Designing a minibinder against a bacterial class B acid phosphatase

The binder covers a patch of helices and loops on a bacterial class B acid phosphatase. Aromatic rings, prolines and aliphatic side chains make much of this surface hydrophobic, with charged and polar groups among them. Every structure and binding effect described here comes from computation, and none is an experimental measurement.

Target sequence: MTGKFRAVFALLYLFAAACTQVHYVTVEKIRATLPPQPIVAGFDIDDTVLFSSPGFYYGVNNHDGPGGRNRYPVGDSLWTSKAFWNDMNGTFDKFSIPKASGTALIQMHKQRGDTIVFITARDSSQVNIVPQILRQCFDLKKAEVIFTCNQSKTPSITAKEVKIYYGDSDTDITAAQSAKARPIRVLRSPLSTNKTSYEQVGKKGEEVLRDSEN

Starting binder, 67 residues: MDLDELFKKIRKELKKKGMDEQEKKQLEKPEKFAKKHPPKNEKEAKEFAEVILDFLKHLIKERKKKK

Predicted complex (target, then binder):
């Protein structure tokens, strides 16, 4: 009799847990559930640890070119423009703003003695201050940055043996899952001008970092 | 560089566009970061001003659309 009631309640709890619930976590909960030994922690950059909308918005919308046109190619051609990526990676990240959630995560992993790696879908460029900006923003002695040039992050996550991966986009979560790394969704600032790859927050089986928009 | 004068000019331009107290607070983080990592020359200062002004003008415009 008592065992049947326990089984029914356990089954109802499992159904409720499986149906729709977003699994929110805190930095403290993440730390408590990591292995005790040092690991490799991987991070997306844009909208994950840096609010980088100012530079990207300028690239899309400026009127500083000839005749008041955009100084860069418009539309999808922007994303393959060497001139844009040299300016974004070489200058505009000076105006990117470190997110408080990025600081909290990175500080936690630093305190654990973990290795930290950054993996970004950005194109690479000849002029590149992104590692310097990350070092300065997050008080890191070094900042390894891997540019995937809009290719899947899965090979980089696998090759670096990343155990936990933080990203804001749906593709970050998918790439971490494919690499069998623990995916953590970081929430995007409501001020972000990036509207892509954000349709499935909390719906891909990932943990979501609570209050991580900033 | 005189960052206080740069941000005074940025605020003056944004007030002309109708910056409210929320957007004023959004400028505080970029200002604090710029003081720690100042533009090295006039070209960088101009780029800083252009990027920040374009973005905050966008935020003001989007807020006014929702009213």
């Amino acid at each position: 009799m008592t065992g049947k009631f326990r089984a029914v309640f356990a089954l109802l709890y499992l159904f409720a847990a499986a149906c729709t619930q977003v699994h929110y976590v805190t930095v403290e909960k993440i730390r408590a559930t990591l292995p005790p030994q040092p690991i490799v922690a991987g991070f997306d950059i844009d909208d994950t640890v840096l609010f980088s909308s100012p530079g990207f918005y300028y690239g899309v919308n400026n009127h500083d070119g000839p005749g008041g046109r955009n100084r860069y190619p418009v539309g999808d051609s922007l994303w393959t423009s060497k001139a844009f990526w040299n300016d974004m990676n070489g200058t505009f990240d000076k105006f990117s703003i470190p997110k408080a959630s990025g600081t909290a995560l990175i500080q936690m992993h630093k305190q654990r003695g973990d290795t930290i790696v950054f993996i970004t879908a950005r194109d690479s460029s000849q002029v590149n201050i992104v590692p310097q900006i990350l070092r300065q923003c997050f008080d890191l002695k070094k900042a390894e940055v891997i540019f995937t040039c809009n290719q899947s992050k899965t090979p980089s996550i696998t090759a670096k043996e990343v155990k936990i991966y933080y990203g804001d986009s749906d593709t970050d979560i998918t790439a971490a899952q494919s690499a069998k790394a623990r995916p953590i969704r970081v929430l995007r600032s409501p001020l972000s001008t990036n509207k892509t790859s954000y349709e499935q927050v909390g719906k891909k089986g990932e943990e979501v970092l609570r209050d991580s928009e900033n | 560089m005189d960052l206080d004068e740069l941000f005074k000019k940025i605020r003056k331009e944004l007030k002309k566009k109708g910056m409210d107290e929320q957007e004023k607070k959004q400028l505080e983080k970029p200002e604090k970061f710029a003081k720690k990592h100042p533009p090295k020359n006039e070209k960088e200062a101009k780029e800083f001003a252009e990027v920040i002004l374009d973005f905050l003008k966008h935020l003001i415009k989007e807020r006014k659309k929702k009213k």

The binder presents its second and third helices. From the second, Gln26 touches target Leu191, Lys29 and Pro30 meet target Ile97, and Phe33 rests on target Lys94 and Cys137. From the third, Phe48, Val51 and Phe55 cover a stretch that includes target Pro54, Tyr57 and Phe95. Replacements always refer to the binder, and each variant is compared with the parent sequence, meaning the best design so far.

Variant 1 combines p.Phe33Leu, p.Asp54Asn and p.His58Ser, and computed binding goes down sharply. No reliable pose emerges, so only the old contacts can guide us. Leucine offers less surface than the ring lying on target Lys94 and Cys137, and serine may be too short to keep the hydrogen bond from His58 to target Tyr57. The parent stays.

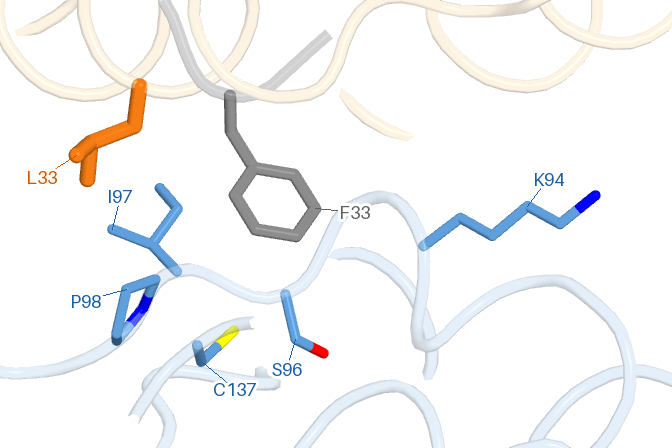
The site of p.Phe33Leu near target Lys94, Ile97 and Cys137, with the old side chain gray, the new one orange and target residues blue. Each close-up shows one of several predicted models, with close polar atoms joined by dashes; only those that persist from model to model count as bonds in the text.

Variant 2 carries p.Phe33Trp and p.Val51Tyr, a large predicted loss. Both side chains grow, and the binder cannot be placed with confidence. In the parent, Val51 sits among target Pro54, Tyr58, Phe92 and Phe95, where a tyrosine ring may not fit, though the tryptophan could also be responsible.

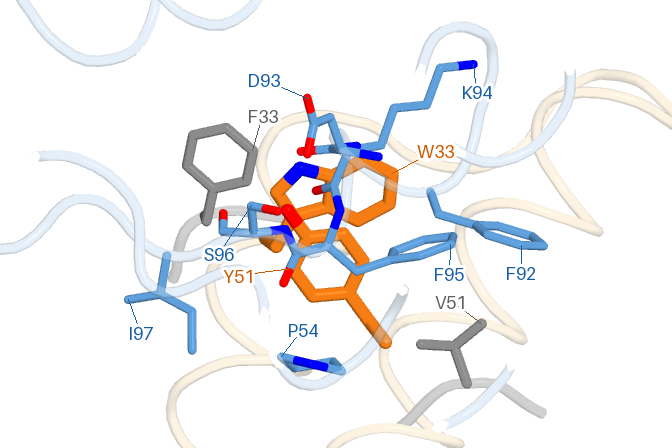
The replacements p.Val51Tyr and p.Phe33Trp laid onto the parent's pose, near target Pro54, Lys94 and Phe95.

With p.Lys29Gln and p.Lys35Thr in variant 3, predicted affinity falls. The pose is uncertain. Lys29 lies against target Ile97, and glutamine has a shorter hydrocarbon stem to offer it. Lys35 has no stable target contact, but threonine is a poorer helix former and might act through the binder's fold.

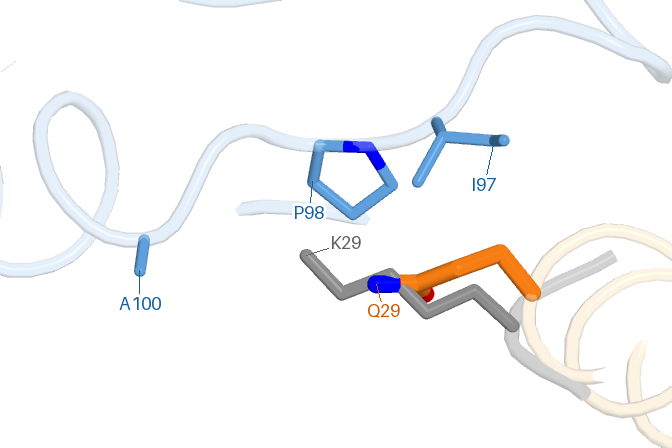
The site of p.Lys29Gln beside target Ile97 and Pro98.

Variant 4 brings together p.Gln26Tyr, p.Val51Tyr, p.Asp54Gln and p.Leu59Lys and is predicted to weaken binding greatly. There is no dependable pose. Besides repeating the bulky ring at 51, it alters both residues that touch target Leu191, putting a charge in place of the hydrophobic Leu59. Either could plausibly disrupt packing.

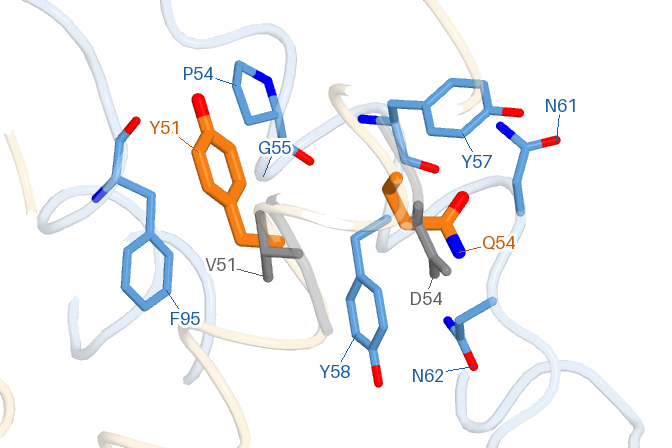
The replacements p.Val51Tyr and p.Asp54Gln superimposed on the parent's pose, with target Pro54, Tyr57 and Tyr58.

Variant 5 has p.Lys29Val, p.Glu44Asp, p.Val51Glu and p.Asp54Asn, and predicted affinity is much lower. The binding arrangement is unresolved. Glutamate at 51 would bring a carboxylate into a largely aromatic setting, where shedding water is costly. Shortening Glu44 might also strain its salt bridge with target Lys94.

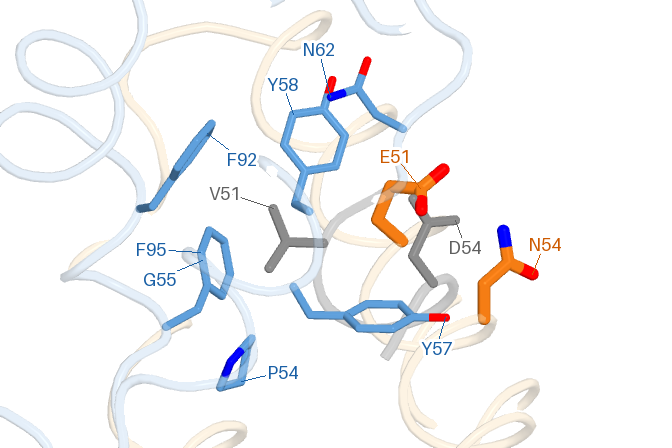
The replacements p.Val51Glu and p.Asp54Asn near target Pro54, Tyr57 and Phe95.

For variant 6, with p.Lys29Gln, p.Phe48Lys and p.Asp54Gln, computed binding goes down steeply. Again no pose can be trusted. Phe48 packs against target Phe95 in the parent, and a flexible, charged lysine is probably a poor substitute for that ring. Asp54, a neighbor of target Tyr57, changes too, so the cause stays open.

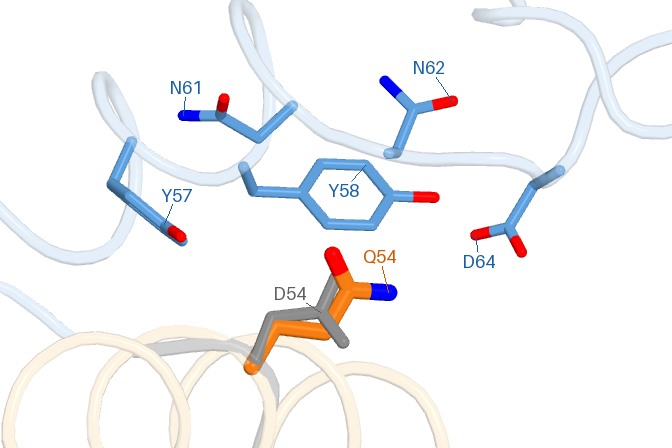
The site of p.Asp54Gln near target Tyr57, Tyr58 and Asn61.

Variant 7 introduces p.Phe33Tyr, p.His37Lys and p.Val51Phe, and the result is a large predicted loss. No convincing complex forms. The replacement at 37 removes the histidine that hydrogen bonds to target Gln136. Phenylalanine keeps position 51 hydrophobic but enlarges it, suggesting that size may matter there as well as polarity.

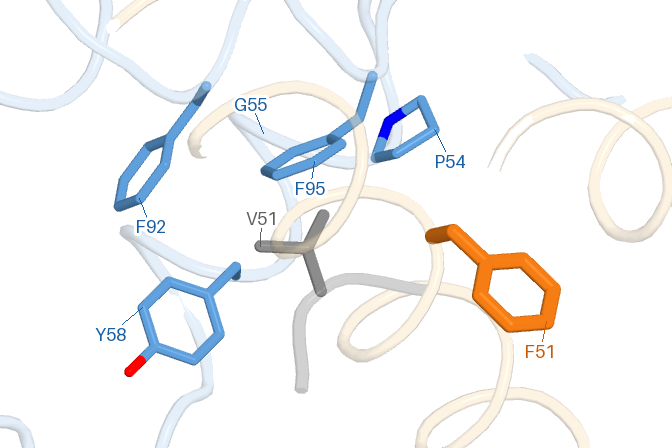
The replacement p.Val51Phe laid onto the parent's pose among target Pro54, Tyr58 and Phe95.

Variant 8 pairs p.Lys46Glu with p.His58Tyr and is predicted to weaken binding. Its placement is doubtful. Lys46 makes no lasting contact with the target, whereas His58 both packs against and hydrogen bonds to target Tyr57. A larger ring might crowd that neighbor, but an effect of the charge reversal cannot be excluded. The starting design is still the parent.

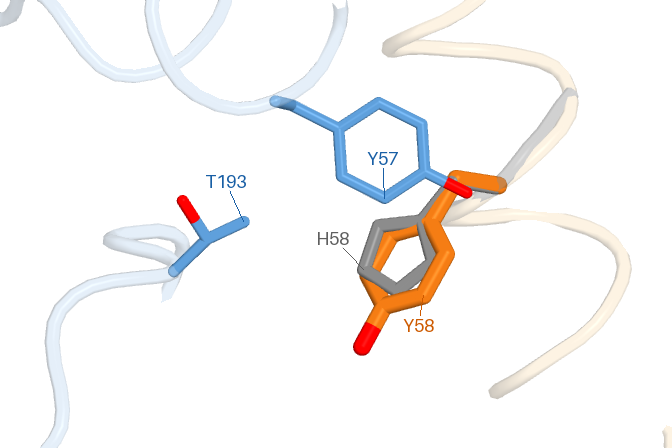
The replacement p.His58Tyr overlaid on the parent's pose beside target Tyr57 and Thr193.

In variant 9, p.Gln26Ile, p.Pro30Ala and p.His37Asn come together, and predicted affinity rises. Residue 26 moves from target Leu191 to target Ile97, a good hydrophobic match for isoleucine. Ala30 only grazes Ile97, though removing proline may steady the helix. Asn37 keeps the hydrogen bond to target Gln136 and also touches target Lys94. Elsewhere, the backbone of binder Pro38 hydrogen bonds to Lys94, and binder Glu47 forms a salt bridge with target Arg71. All three replacements pass into the new parent sequence.

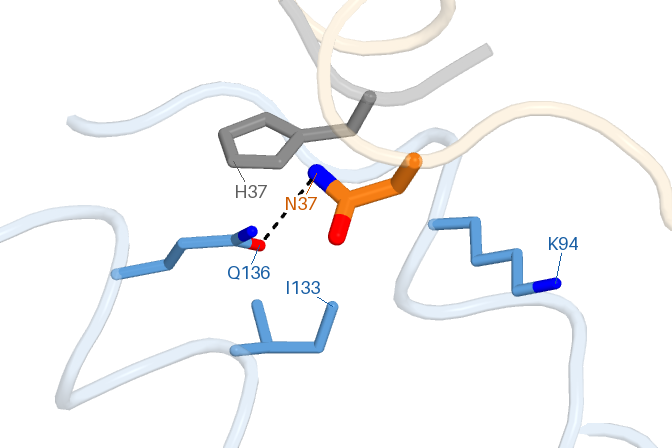
The site of p.His37Asn with target Lys94, Ile133 and Gln136.

Variant 10 adds p.Phe33Ile and p.Lys40Leu, and computed binding goes up sharply. The pose shifts. Phe33 lay against target Lys94, Pro98, Ile133 and Cys137, while Ile33 rests on target Ile97. Lys40 scarcely reached Lys94, but Leu40 packs against it and target Phe95, and removes a positive charge near that lysine. Binder Ile26 now meets target Phe51, and binder Glu23 meets target Leu191, while the hydrogen bonds from Asn37 and Pro38 disappear. Better hydrophobic seating seems to outweigh them, though neither replacement is tested alone. This becomes the parent.

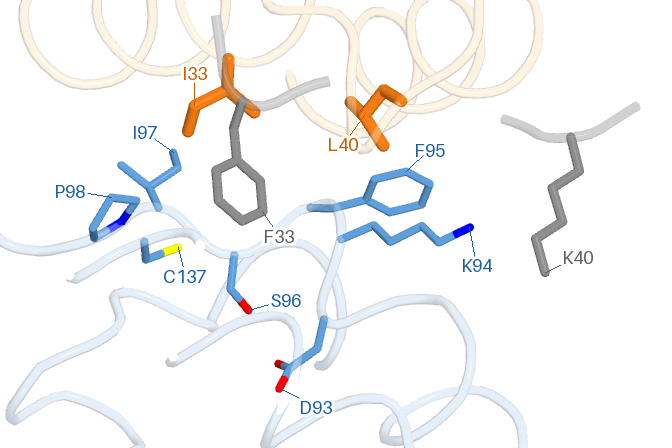
The replacements p.Phe33Ile and p.Lys40Leu near target Lys94, Phe95 and Ile97.

Variant 11 makes p.Gln22Lys, p.Ile26Gln and p.Ile33Tyr, and predicted affinity is lower. Residue 22 moves from target Leu191 to Pro190. Gln26 keeps target Phe51 and Leu191 as neighbors, but a polar amide probably suits them less than isoleucine does. Tyr33 leaves target Ile97 to touch Pro98 and hydrogen bond to the backbone of Ser96. Binder Lys29 also loses Ile97, so hydrophobic coverage appears thinner.

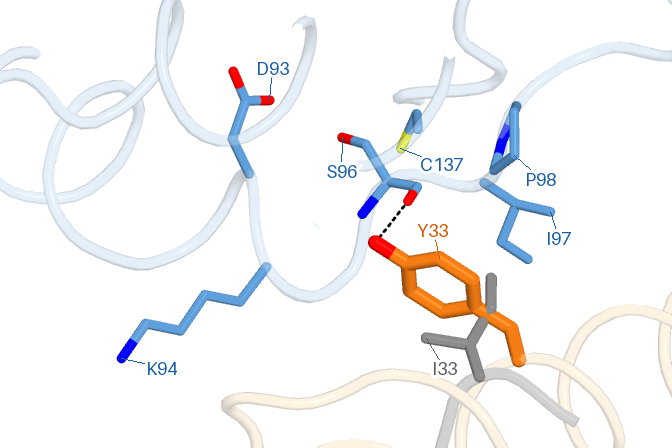
The site of p.Ile33Tyr beside target Ser96, Ile97 and Pro98.

Variant 12, with p.Lys29Asn, p.Glu44Asp and p.Phe55Tyr, gives a large predicted loss. Asn29 still touches target Ile97, and Asp44 keeps the salt bridge to target Lys94 while losing the packing against it. Tyr55 retains the old ring's contacts, including target Phe51, Pro54 and Tyr57, and adds a hydrogen bond to the backbone of target Leu191. Binder Glu23 and Leu40 lose contacts, but these changes do not clearly explain so large a drop.

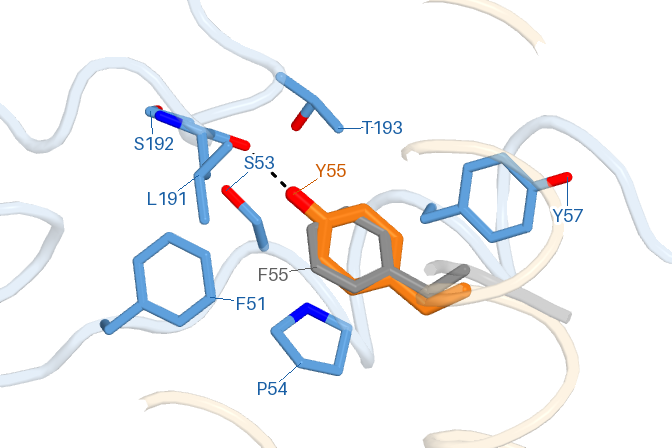
The site of p.Phe55Tyr among target Phe51, Pro54, Tyr57 and Leu191.

Variant 13 contains p.Lys29Met, p.Phe48Ser and p.Val51Asp, and predicted affinity falls steeply. The binder adopts a different pose. Ser48 gives up the contact with target Phe95, and Asp51 moves from target Pro54 and Tyr58 to Phe95. Met29 leaves target Ile97 for the patch around Phe51 and Tyr57. Making two hydrophobic positions polar probably unseats the third helix.

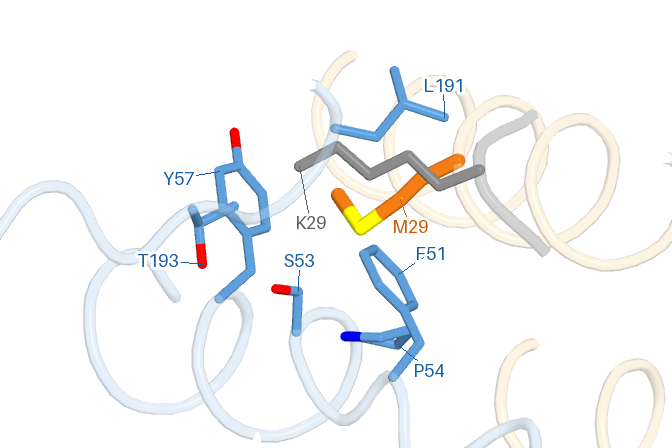
The replacement p.Lys29Met near target Phe51, Pro54 and Tyr57, with the old binder laid onto the new pose.

With p.Gln22Lys and p.His58Gly in variant 14, computed binding is essentially unchanged. Lys22 keeps target Leu191 and adds Pro190, while Gly58 all but loses target Tyr57. Binder Glu47 and Val51 pick up target Phe95 as Leu40 lets go of it. The histidine seems dispensable in this setting, unless the two effects cancel. Variant 10 remains the parent.

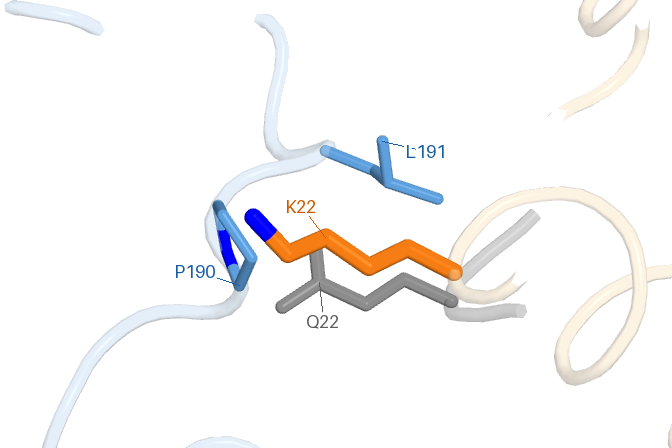
The site of p.Gln22Lys beside target Pro190 and Leu191.

Variant 15 combines p.Glu23Trp, p.Pro39Thr, p.Leu40Asp and p.Phe48Ile, and computed binding goes down greatly. No reliable pose is found. In the parent, Leu40 and Phe48 both pack against target Phe95, so a charge at one and a smaller side chain at the other may uncover it. Tryptophan beside target Leu191 and a loop without Pro39 are further possible costs.

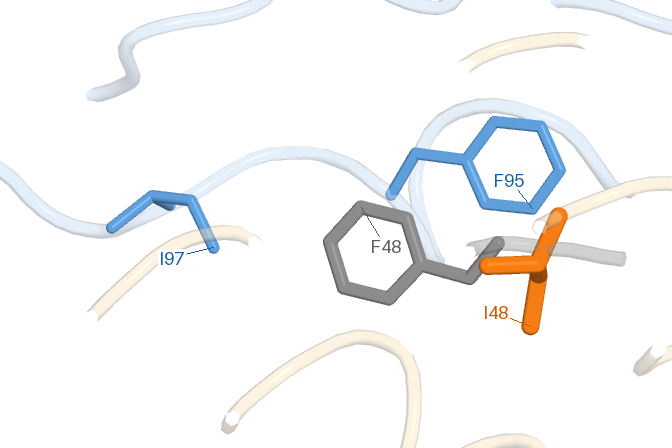
The site of p.Phe48Ile near target Phe95 and Ile97.

Variant 16 carries p.Gln22Ile, p.Asp54Lys and p.His58Ile and is predicted to weaken binding severely. Ile22 touches target Pro190 and Leu191, and Ile58 keeps target Tyr57. Lys54 loses the aspartate's faint contact with Tyr57, and binder Val51 leaves target Pro54. These modest changes explain little. Reversing a charge on the lysine-rich third helix may matter instead.

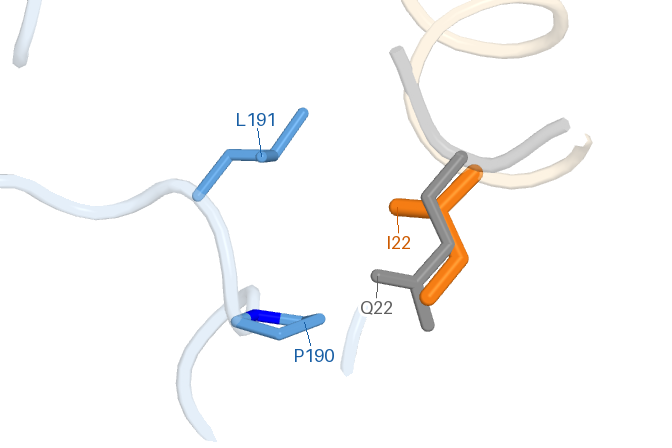
The site of p.Gln22Ile next to target Pro190 and Leu191.

For p.Ile33Phe, p.Phe48Ile and p.Leu59Ile in variant 17, predicted affinity is far lower. The pose shifts, with Phe33 on target Pro98 and Cys137 in place of Ile97. Ile48 and Ile59 keep target Phe95 and Leu191, respectively. Polar links to target Gln136 and Arg71 return, but binder Ile26 loses target Phe51 and binder Glu23 loses Leu191. This roughly reverses the exchange in variant 10, again suggesting that hydrophobic seating counts for more.

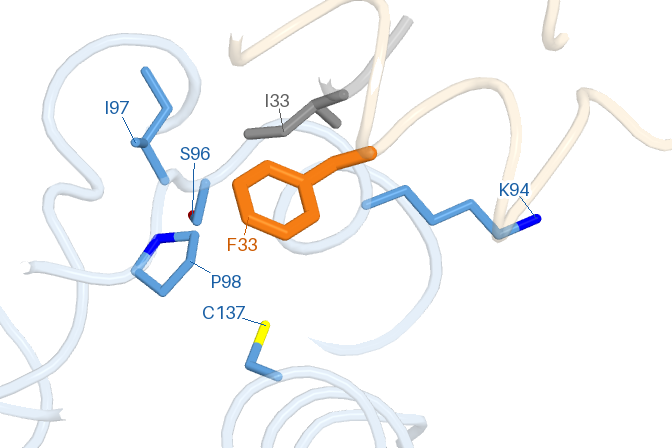
The site of p.Ile33Phe beside target Ile97, Pro98 and Cys137.

Variant 18 introduces p.Asp20Asn, p.Lys29Met, p.Ile33Tyr and p.His58Gly, for a predicted gain. Residue 20 stays clear of the target, and Gly58 only brushes target Tyr57. Met29 keeps target Ile97 and extends to Lys99 and Asn214, an uncharged chain replacing a lysine near another lysine. Tyr33 trades Ile97 for target Pro98 and Cys137, while binder Ala30 takes up Ile97. Binder Glu47 forms a salt bridge with target Lys94, and Leu40 loses its contacts. Met29 and Tyr33 each appeared in earlier predicted losses, so their value seems to depend on the accompanying residues. All four replacements are kept.

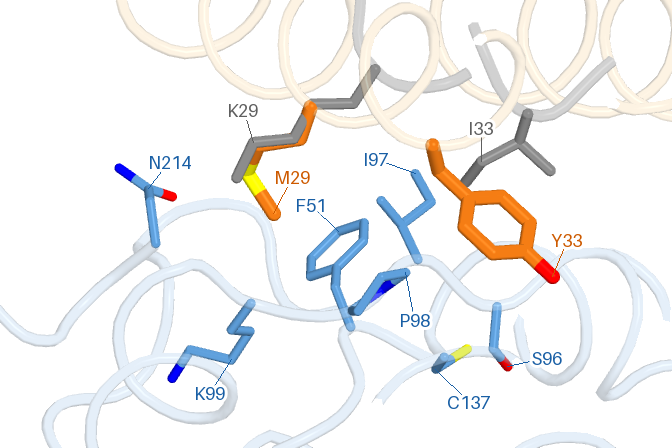
The replacements p.Ile33Tyr and p.Lys29Met near target Ile97, Pro98, Lys99 and Cys137.

Variant 18 is the best design overall, with a confidently modelled interface and predicted affinity far above the start. It differs from the starting binder by p.Asp20Asn, p.Gln26Ile, p.Lys29Met, p.Pro30Ala, p.Phe33Tyr, p.His37Asn, p.Lys40Leu and p.His58Gly.

Final binder: MDLDELFKKIRKELKKKGMNEQEKKILEMAEKYAKKNPPLNEKEAKEFAEVILDFLKGLIKERKKKK

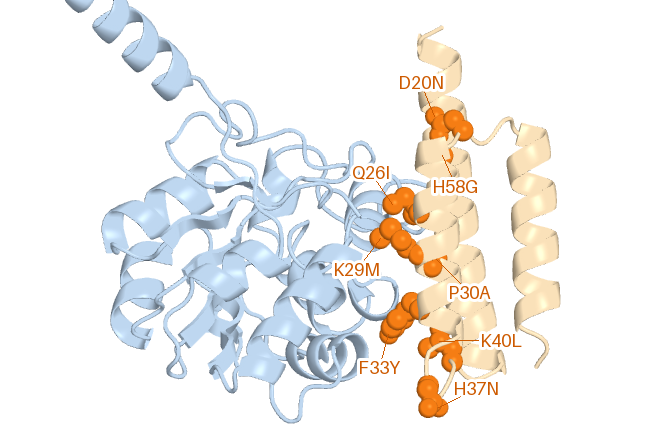
The whole final complex, with the target pale blue, the binder pale orange and side chains that differ from the start as orange spheres.

The predictions favor a continuous hydrophobic face across two helices, although every variant changes several residues and single-position lessons remain inferences. On the third helix, they favor Phe48 against target Phe95 and Ile97, a small nonpolar Val51 by Phe95, and Ile52 against target Pro54 and Ile97. Phe55 covers target Phe51, Ser53, Pro54 and Tyr57, and Leu59 spans Tyr57 and Leu191. On the second helix, they favor an aliphatic residue at 26 for target Phe51 and Leu191, with methionine at 29 and alanine at 30 over Ile97. Position 33 can hold isoleucine or tyrosine, depending on its neighbors. Around this face, Gln22 and Glu23 touch target Leu191, Glu47 pairs with target Lys94, and Glu62 hydrogen bonds to target Tyr57, while position 58 can do without a side chain.

The predictions disfavor rings or charges at binder position 51 and smaller or polar residues at 48. Every variant that replaces Asp54 is also a large predicted loss, for reasons its contacts leave unclear. Above all, the models argue against giving up hydrophobic packing for an extra hydrogen bond.